A phenylalanine on a loop, with leucine, isoleucine and cysteine for company, marks this site on the ligand-binding domain of mouse Ephrin type-A receptor 1. The binder is a 92-residue miniprotein with three helices and a long N-terminal loop. Every structure here is predicted, and every change in binding is a model's judgment rather than a measurement.

Target sequence: EVTLMDTSTAQGELGWLLDPPETGWSEVQQMLNGTPLYMYQDCPIQEGGDTDHWLRSNWIYRGEEASRIYVELQFTVRDCKSFPGGAGPLGCKETFNLFYMESDQDVGIQLRRPLFQKVTTVAADQSFTIRDLASGSVKLNVERCSLGHLTRRGLYLAFHNPGSCVALVSVRVFYQRCAETVH

Starting binder: GKSSVYQDENGNLPPVFFNFFYNELLKVADRFSEDELEEIIESLKKMIKRVKKILKKTGDPDYKREIKAFKKKLREFERALERKRRERRRRQ

Predicted complex (target, then binder):
């Protein structure tokens, strides 16, 4: 595997684009075993479970050599039914959506929502409950998916939260090394 | 899959990852019943115990800051519970 981008090895703040900038996704620094780790969280319990929160990565350089690109996500999501408030008036969702956009150049601070294509709806195998928090038994979910064959020099990822309480712990973009047959 | 730097030896996320969750619950604390507040308080007490164990094991002072943050939230939830209890007693 050849890594194009991995948030878990970042040497500073990620600085991804947030929409809305203050009430949706937020970047959090978490110290863990002496290492600062940077991740994104969004938990809009107050909004009643219907949100349109977007998080867009920085431009990810692919170059011209790798066509099939993979994304690996590490995350956790709140379980709706087993928490106080449940699925009642507060509302609650347990999924979020992954999008991507190819681009031959960095487009800066423009989100460009209409150009993004949906990859998948991301769901947890194990959402966390309040009993899981109390017992310390909260597992990290891993989702790996393919963006297919890309042809532009780079790409953006975007994460859409429609009302879930999500910790997006890490994002990795990579391709597989193939046997070379060039002559 | 493969465990990352984010997980403890049992494959679980450390309690400090959930500070944001308690922050969001606190914003709507008045919407919870007494029983729901008691459940939140119990989970937070157990979280604090776990972070104290991690602090003792690692000696890393960043966990001391996290304990302080969790304790502040615990006090706020306890105040919300007391408000609910006083309201109930007034009606009786």

At the outset, the binder's N-terminal loop runs past target Leu37 and Leu140. Helix 1 lays its aromatic rings across the middle of the site, including that phenylalanine, target Phe128, while helix 2 meets target Pro84, Ile130 and Ala134. Each step is compared with the baseline, the best design so far.

The first step, D60R, is predicted to be harmless but no help. In this binder loop, aspartate only grazes target Asn33, whereas the longer arginine rests against Asn33 and Gly34. This edge of the site seems indifferent to the charge reversal, and the baseline stands.

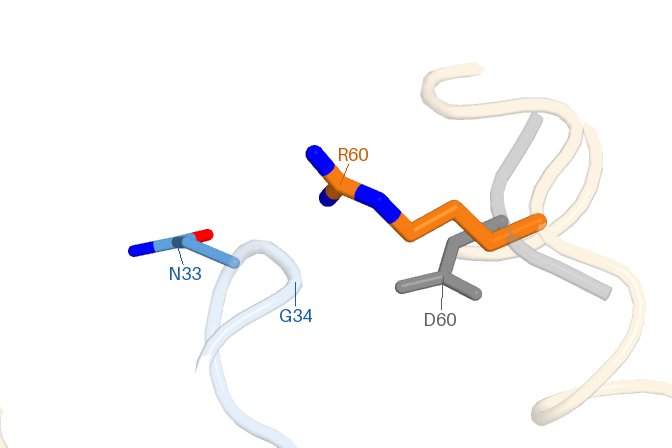
D60R beside target Asn33 and Gly34, with the old side chain in gray, the new one in orange and target residues in blue. In every panel, a dashed line is a polar contact in that particular model; only those that persist from model to model count as bonds in the text.

With P14K, F18L, V28A and R50V together, the design is expected to be a stronger binder, and it becomes the baseline. In the binder's loop, Lys14 lies against target Leu32, which proline hardly reaches. The other mutations shrink side chains. On helix 1, Leu18 keeps target Leu133 and Val138 but gives up Thr76 and Phe128, and Ala28 draws back from target Gln46. On helix 2, Val50 drops the arginine's hydrogen bonds to the target backbone from Leu133 to Ser135. Less bulk may let the helices settle better, but no single mutation can take the credit.

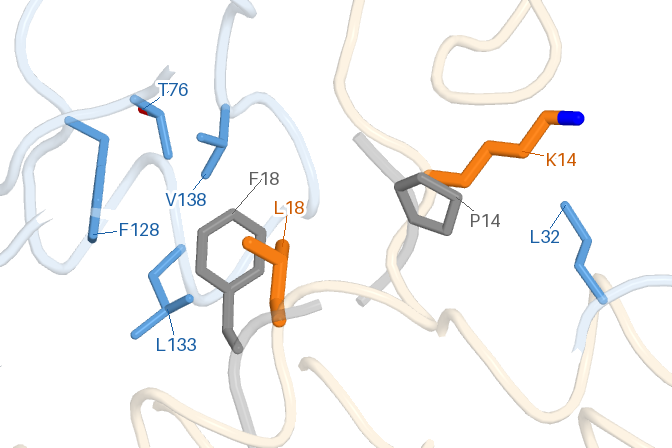
F18L and P14K with target Leu32, Thr76, Phe128, Leu133 and Val138.

The pair V16N and E39M is predicted to be probably harmful. On helix 1, binder residue 16 trades its contact with target Gln30 for one with Leu32 and a hydrogen bond to the Met31 backbone. On helix 2, Met39 keeps target Ile130 and adds Pro84. Meanwhile binder Phe17 loses target Leu37 and binder Phe20 loses target Ala167, which may offset the gains. Neither mutation is kept.

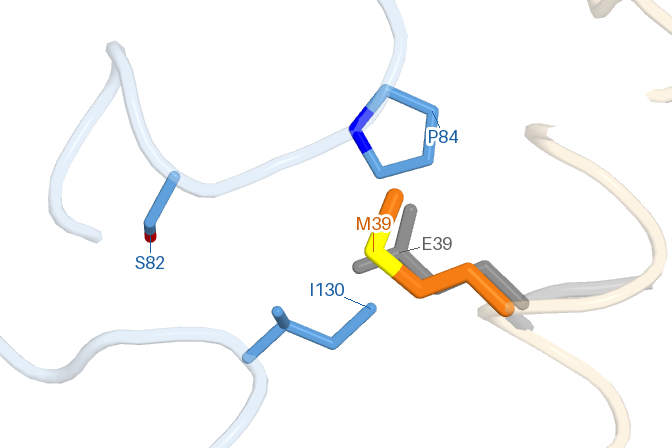
E39M near target Ser82, Pro84 and Ile130.

S4N makes the design less likely to bind, by the model, and is dropped. The serine, in the binder's N-terminal loop, has no steady partner, while asparagine hydrogen-bonds to target Gln74. Further off, binder Val16 loses target Gln30 and binder Phe21 loses target Ile45. An exposed hydrogen bond competes with water, so it may be worth too little to repay those shifts.

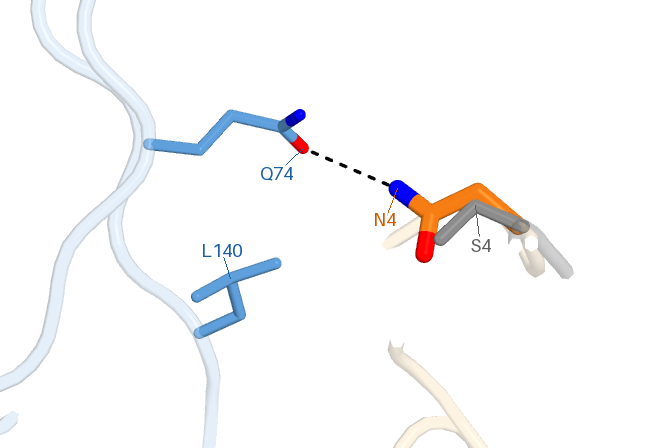
S4N with target Gln74 and Leu140.

Combining F20I, F21W, E24A and V50R is predicted to be neutral, so the baseline stays. On helix 1, Ile20 keeps target Gln41 and exchanges Ala167 for Val28 and Gln30, and Ala24 still touches target Cys43. Binder Trp21 retains the phenylalanine's hold on target Phe128, Leu133 and Cys165 and hydrogen-bonds to Thr76, though it leaves the Ile45 and Phe83 side of the pocket. On helix 2, Arg50 again bonds to the backbone of target Ser135. The pocket appears to accept a larger ring, at least in this company.

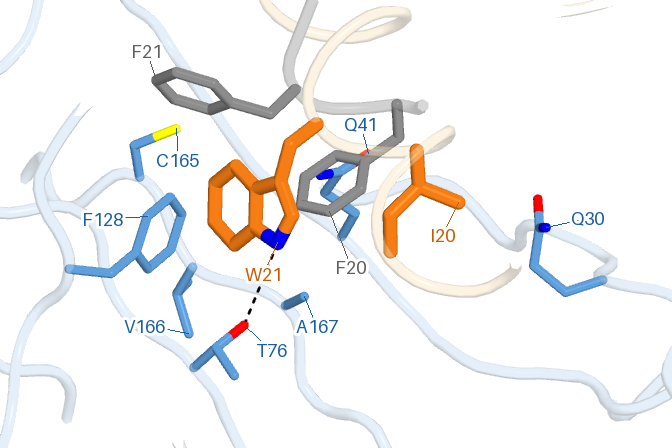
F21W and F20I among target Gln30, Gln41, Thr76, Phe128 and Cys165.

F21D with M47A is predicted to be very harmful and is discarded. The model cannot place this binder on the target with any confidence, so there are no new contacts to read. In the baseline, binder Phe21 sits among target Cys43, Ile45, Arg78, Phe83, Phe128, Leu133 and Cys165, and Met47 on helix 2 also touches target Leu133. Burying a carboxylate in this mostly nonpolar pocket is the likeliest cause, although the loss of the methionine may contribute.

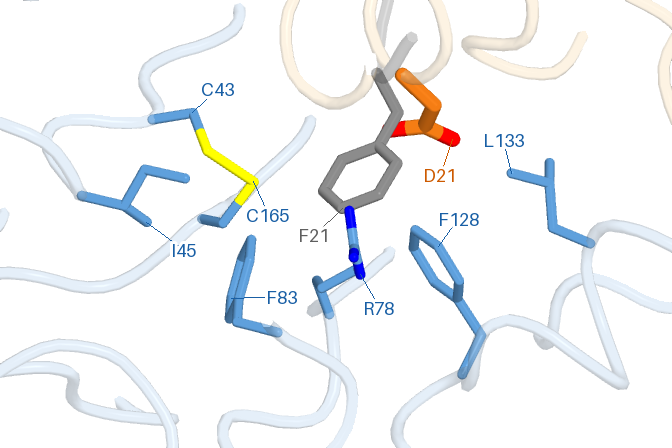
F21D with target Ile45, Arg78, Phe83, Phe128, Leu133 and Cys165.

Y22F and E24Y, both on helix 1, give what is expected to be a probably weaker binder, and are set aside. Binder residue 22 touches target Leu133 with or without its hydroxyl, and Tyr24 meets target Cys43 just as glutamate does. The added ring thus finds no new partner. Binder Phe21 slips off target Ile45, but otherwise the contacts explain little.

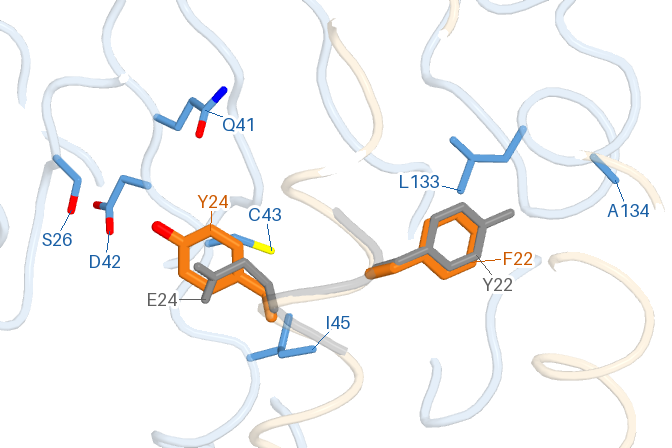
E24Y and Y22F near target Gln41, Cys43, Ile45 and Leu133.

On helix 2, K46E and M47L are predicted to be slightly helpful, and both enter the baseline. Binder residue 46 leans on target Ala134 before and after. Where Met47 touches target Leu133, Leu47 sits against Ala134 and forms a backbone-to-backbone hydrogen bond with it. The shorter, branched side chain may let the main chains approach more closely.

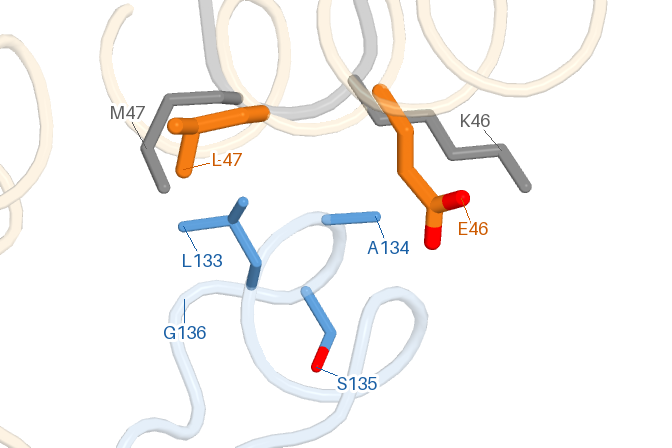
M47L and K46E beside target Leu133, Ala134, Ser135 and Gly136.

The reversal E46K leaves the design about as likely to bind, by the model. Lysine meets target Ala134 as glutamate does, so charge seems to matter little here. This points to Leu47 as the likelier source of the previous small gain. The baseline keeps Glu46.

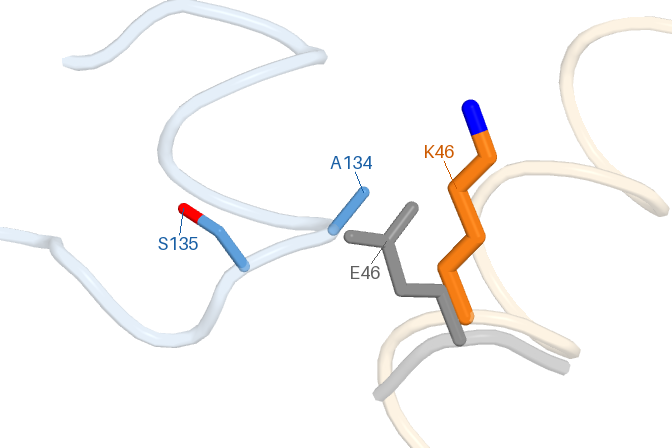
E46K next to target Ala134 and Ser135.

V5P is expected to give a slightly stronger binder and is carried forward. Both valine and proline touch target Leu37 from the N-terminal loop. Next door, binder Tyr6 gains a hydrogen bond to the backbone of target Tyr38 while leaving Ser170, and binder Lys2 moves away from the like charge of target Arg172. Proline restricts the backbone and may hold the loop in a shape that suits the target's strands.

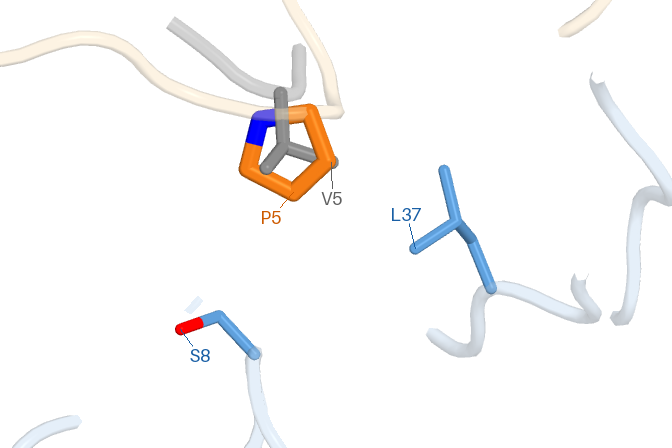
V5P with target Ser8 and Leu37.

A step with F21L, L25Y, R31S and E36F is predicted to be harmless, without improving the baseline. On helix 1, Leu21 keeps target Phe128 but loses Leu133 and Cys165, and Ser31 gives up the arginine's contacts with target Leu90 and the Gln46 backbone. Binder Tyr25 keeps target Ile45, adds Phe83 and hydrogen-bonds to Arg78. On helix 2, Phe36 covers target Pro84 and Gly85 but forfeits a hydrogen bond to the latter. The larger residue at binder position 25 may compensate for the smaller one at 21. None of these is kept.

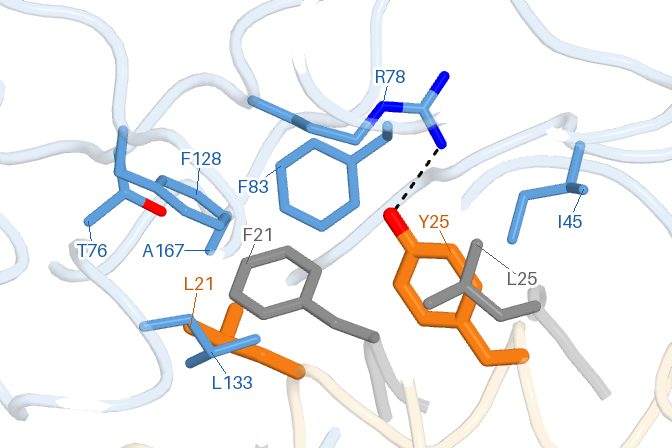
F21L and L25Y among target Ile45, Arg78, Phe83, Phe128 and Leu133.

Q7L, in the N-terminal loop, is predicted to be harmful, so glutamine stays. Either side chain touches target Leu140, which looks like a natural partner for leucine. However, binder Pro5 leaves target Leu37, and binder Tyr6 shifts toward target Leu140 and Ser170, losing Met39 and its bond to the Tyr38 backbone. The cost seems to come from rearranging the loop.

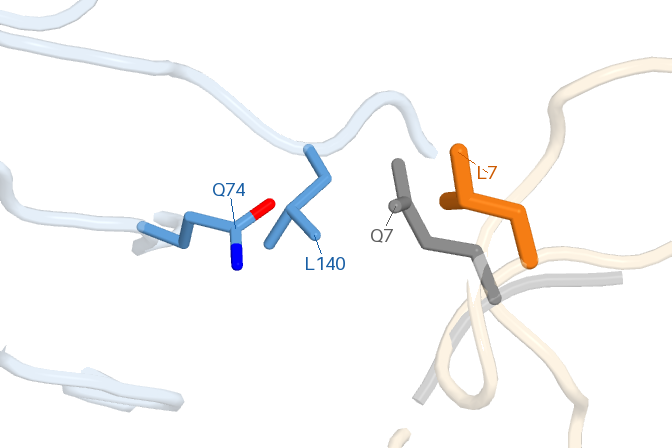
Q7L near target Gln74 and Leu140.

With L25M the design is more likely to bind, by the model, and becomes the baseline. From helix 1, leucine reaches target Ile45, while methionine reaches both Ile45 and Phe83, with no contact lost elsewhere. Its longer, flexible chain plausibly fills nonpolar space beside binder Phe21 without disturbing its neighbors.

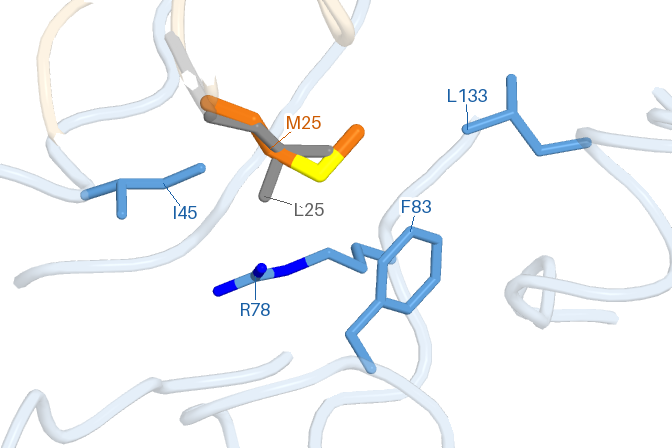
L25M with target Ile45, Arg78, Phe83 and Leu133.

Together, S4N, Q7L, V16L and E24A are expected to make a slightly weaker binder and are not adopted. Binder Asn4 again bonds to target Gln74, and Leu7 stays on target Leu140. On helix 1, Leu16 replaces the valine's packing against target Gln30 with a hydrogen bond from its own backbone, and Ala24 keeps target Cys43. Binder Pro5 and Tyr6 lose the same contacts as with Q7L alone, suggesting the same disturbance of the loop, though the individual effects cannot be separated.

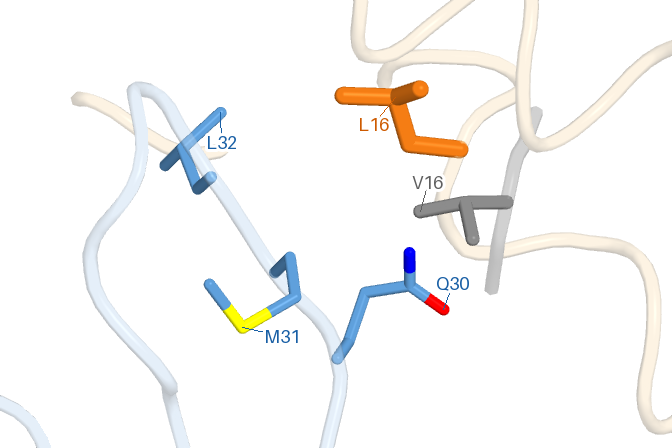
V16L beside target Gln30, Met31 and Leu32.

E36H is predicted to make no real difference, and the baseline is unchanged. On helix 2, histidine stays against target Pro84 but lacks the glutamate's hydrogen bond to the Gly85 backbone. That bond appears dispensable, which also fits the earlier step containing E36F.

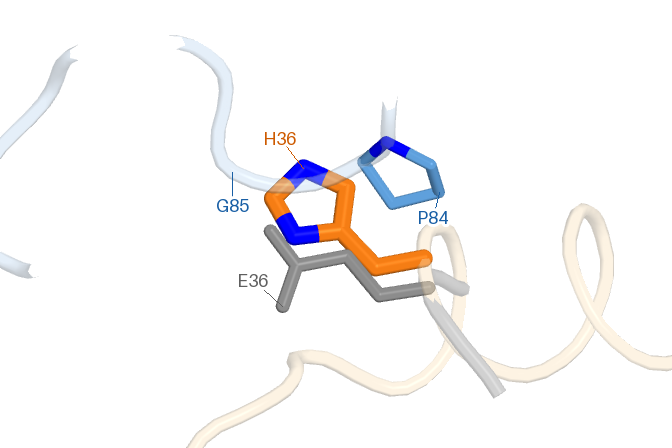
E36H next to target Pro84 and Gly85.

The best design overall is the baseline reached with L25M, which carries V5P, P14K, F18L, L25M, V28A, K46E, M47L and R50V. It is expected to be a far stronger binder than the starting design, and its interface is predicted with confidence.

Final binder: GKSSPYQDENGNLKPVFLNFFYNEMLKAADRFSEDELEEIIESLKELIKVVKKILKKTGDPDYKREIKAFKKKLREFERALERKRRERRRRQ

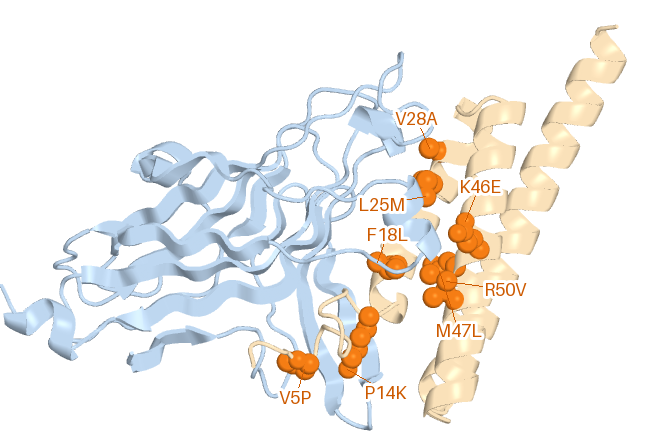
The whole final complex, with the target in pale blue, the binder in pale orange and the side chains that differ from the start as orange spheres.

Against this target, the predictions favor a nonpolar face on helix 1, centered on a large hydrophobic residue at binder position 21 that meets target Phe128, Leu133 and Cys165. Phenylalanine serves there, and tryptophan or leucine is tolerated alongside other mutations. Methionine is favored at binder position 25, spanning target Ile45 and Phe83, while binder Phe17, Leu18 and Phe20 complete the face. On helix 2, the predictions lean toward Leu47 close against target Ala134, and binder positions 36 and 46 seem permissive, as does loop position 60. In the N-terminal loop they favor Pro5, Tyr6 and Gln7 along target Leu37, Tyr38 and Leu140.

The predictions argue most strongly against aspartate at binder position 21 combined with alanine at 47. They also disfavor asparagine at 4 and leucine at 7, where an added hydrogen bond or a greasier side chain comes with the loss of contacts elsewhere.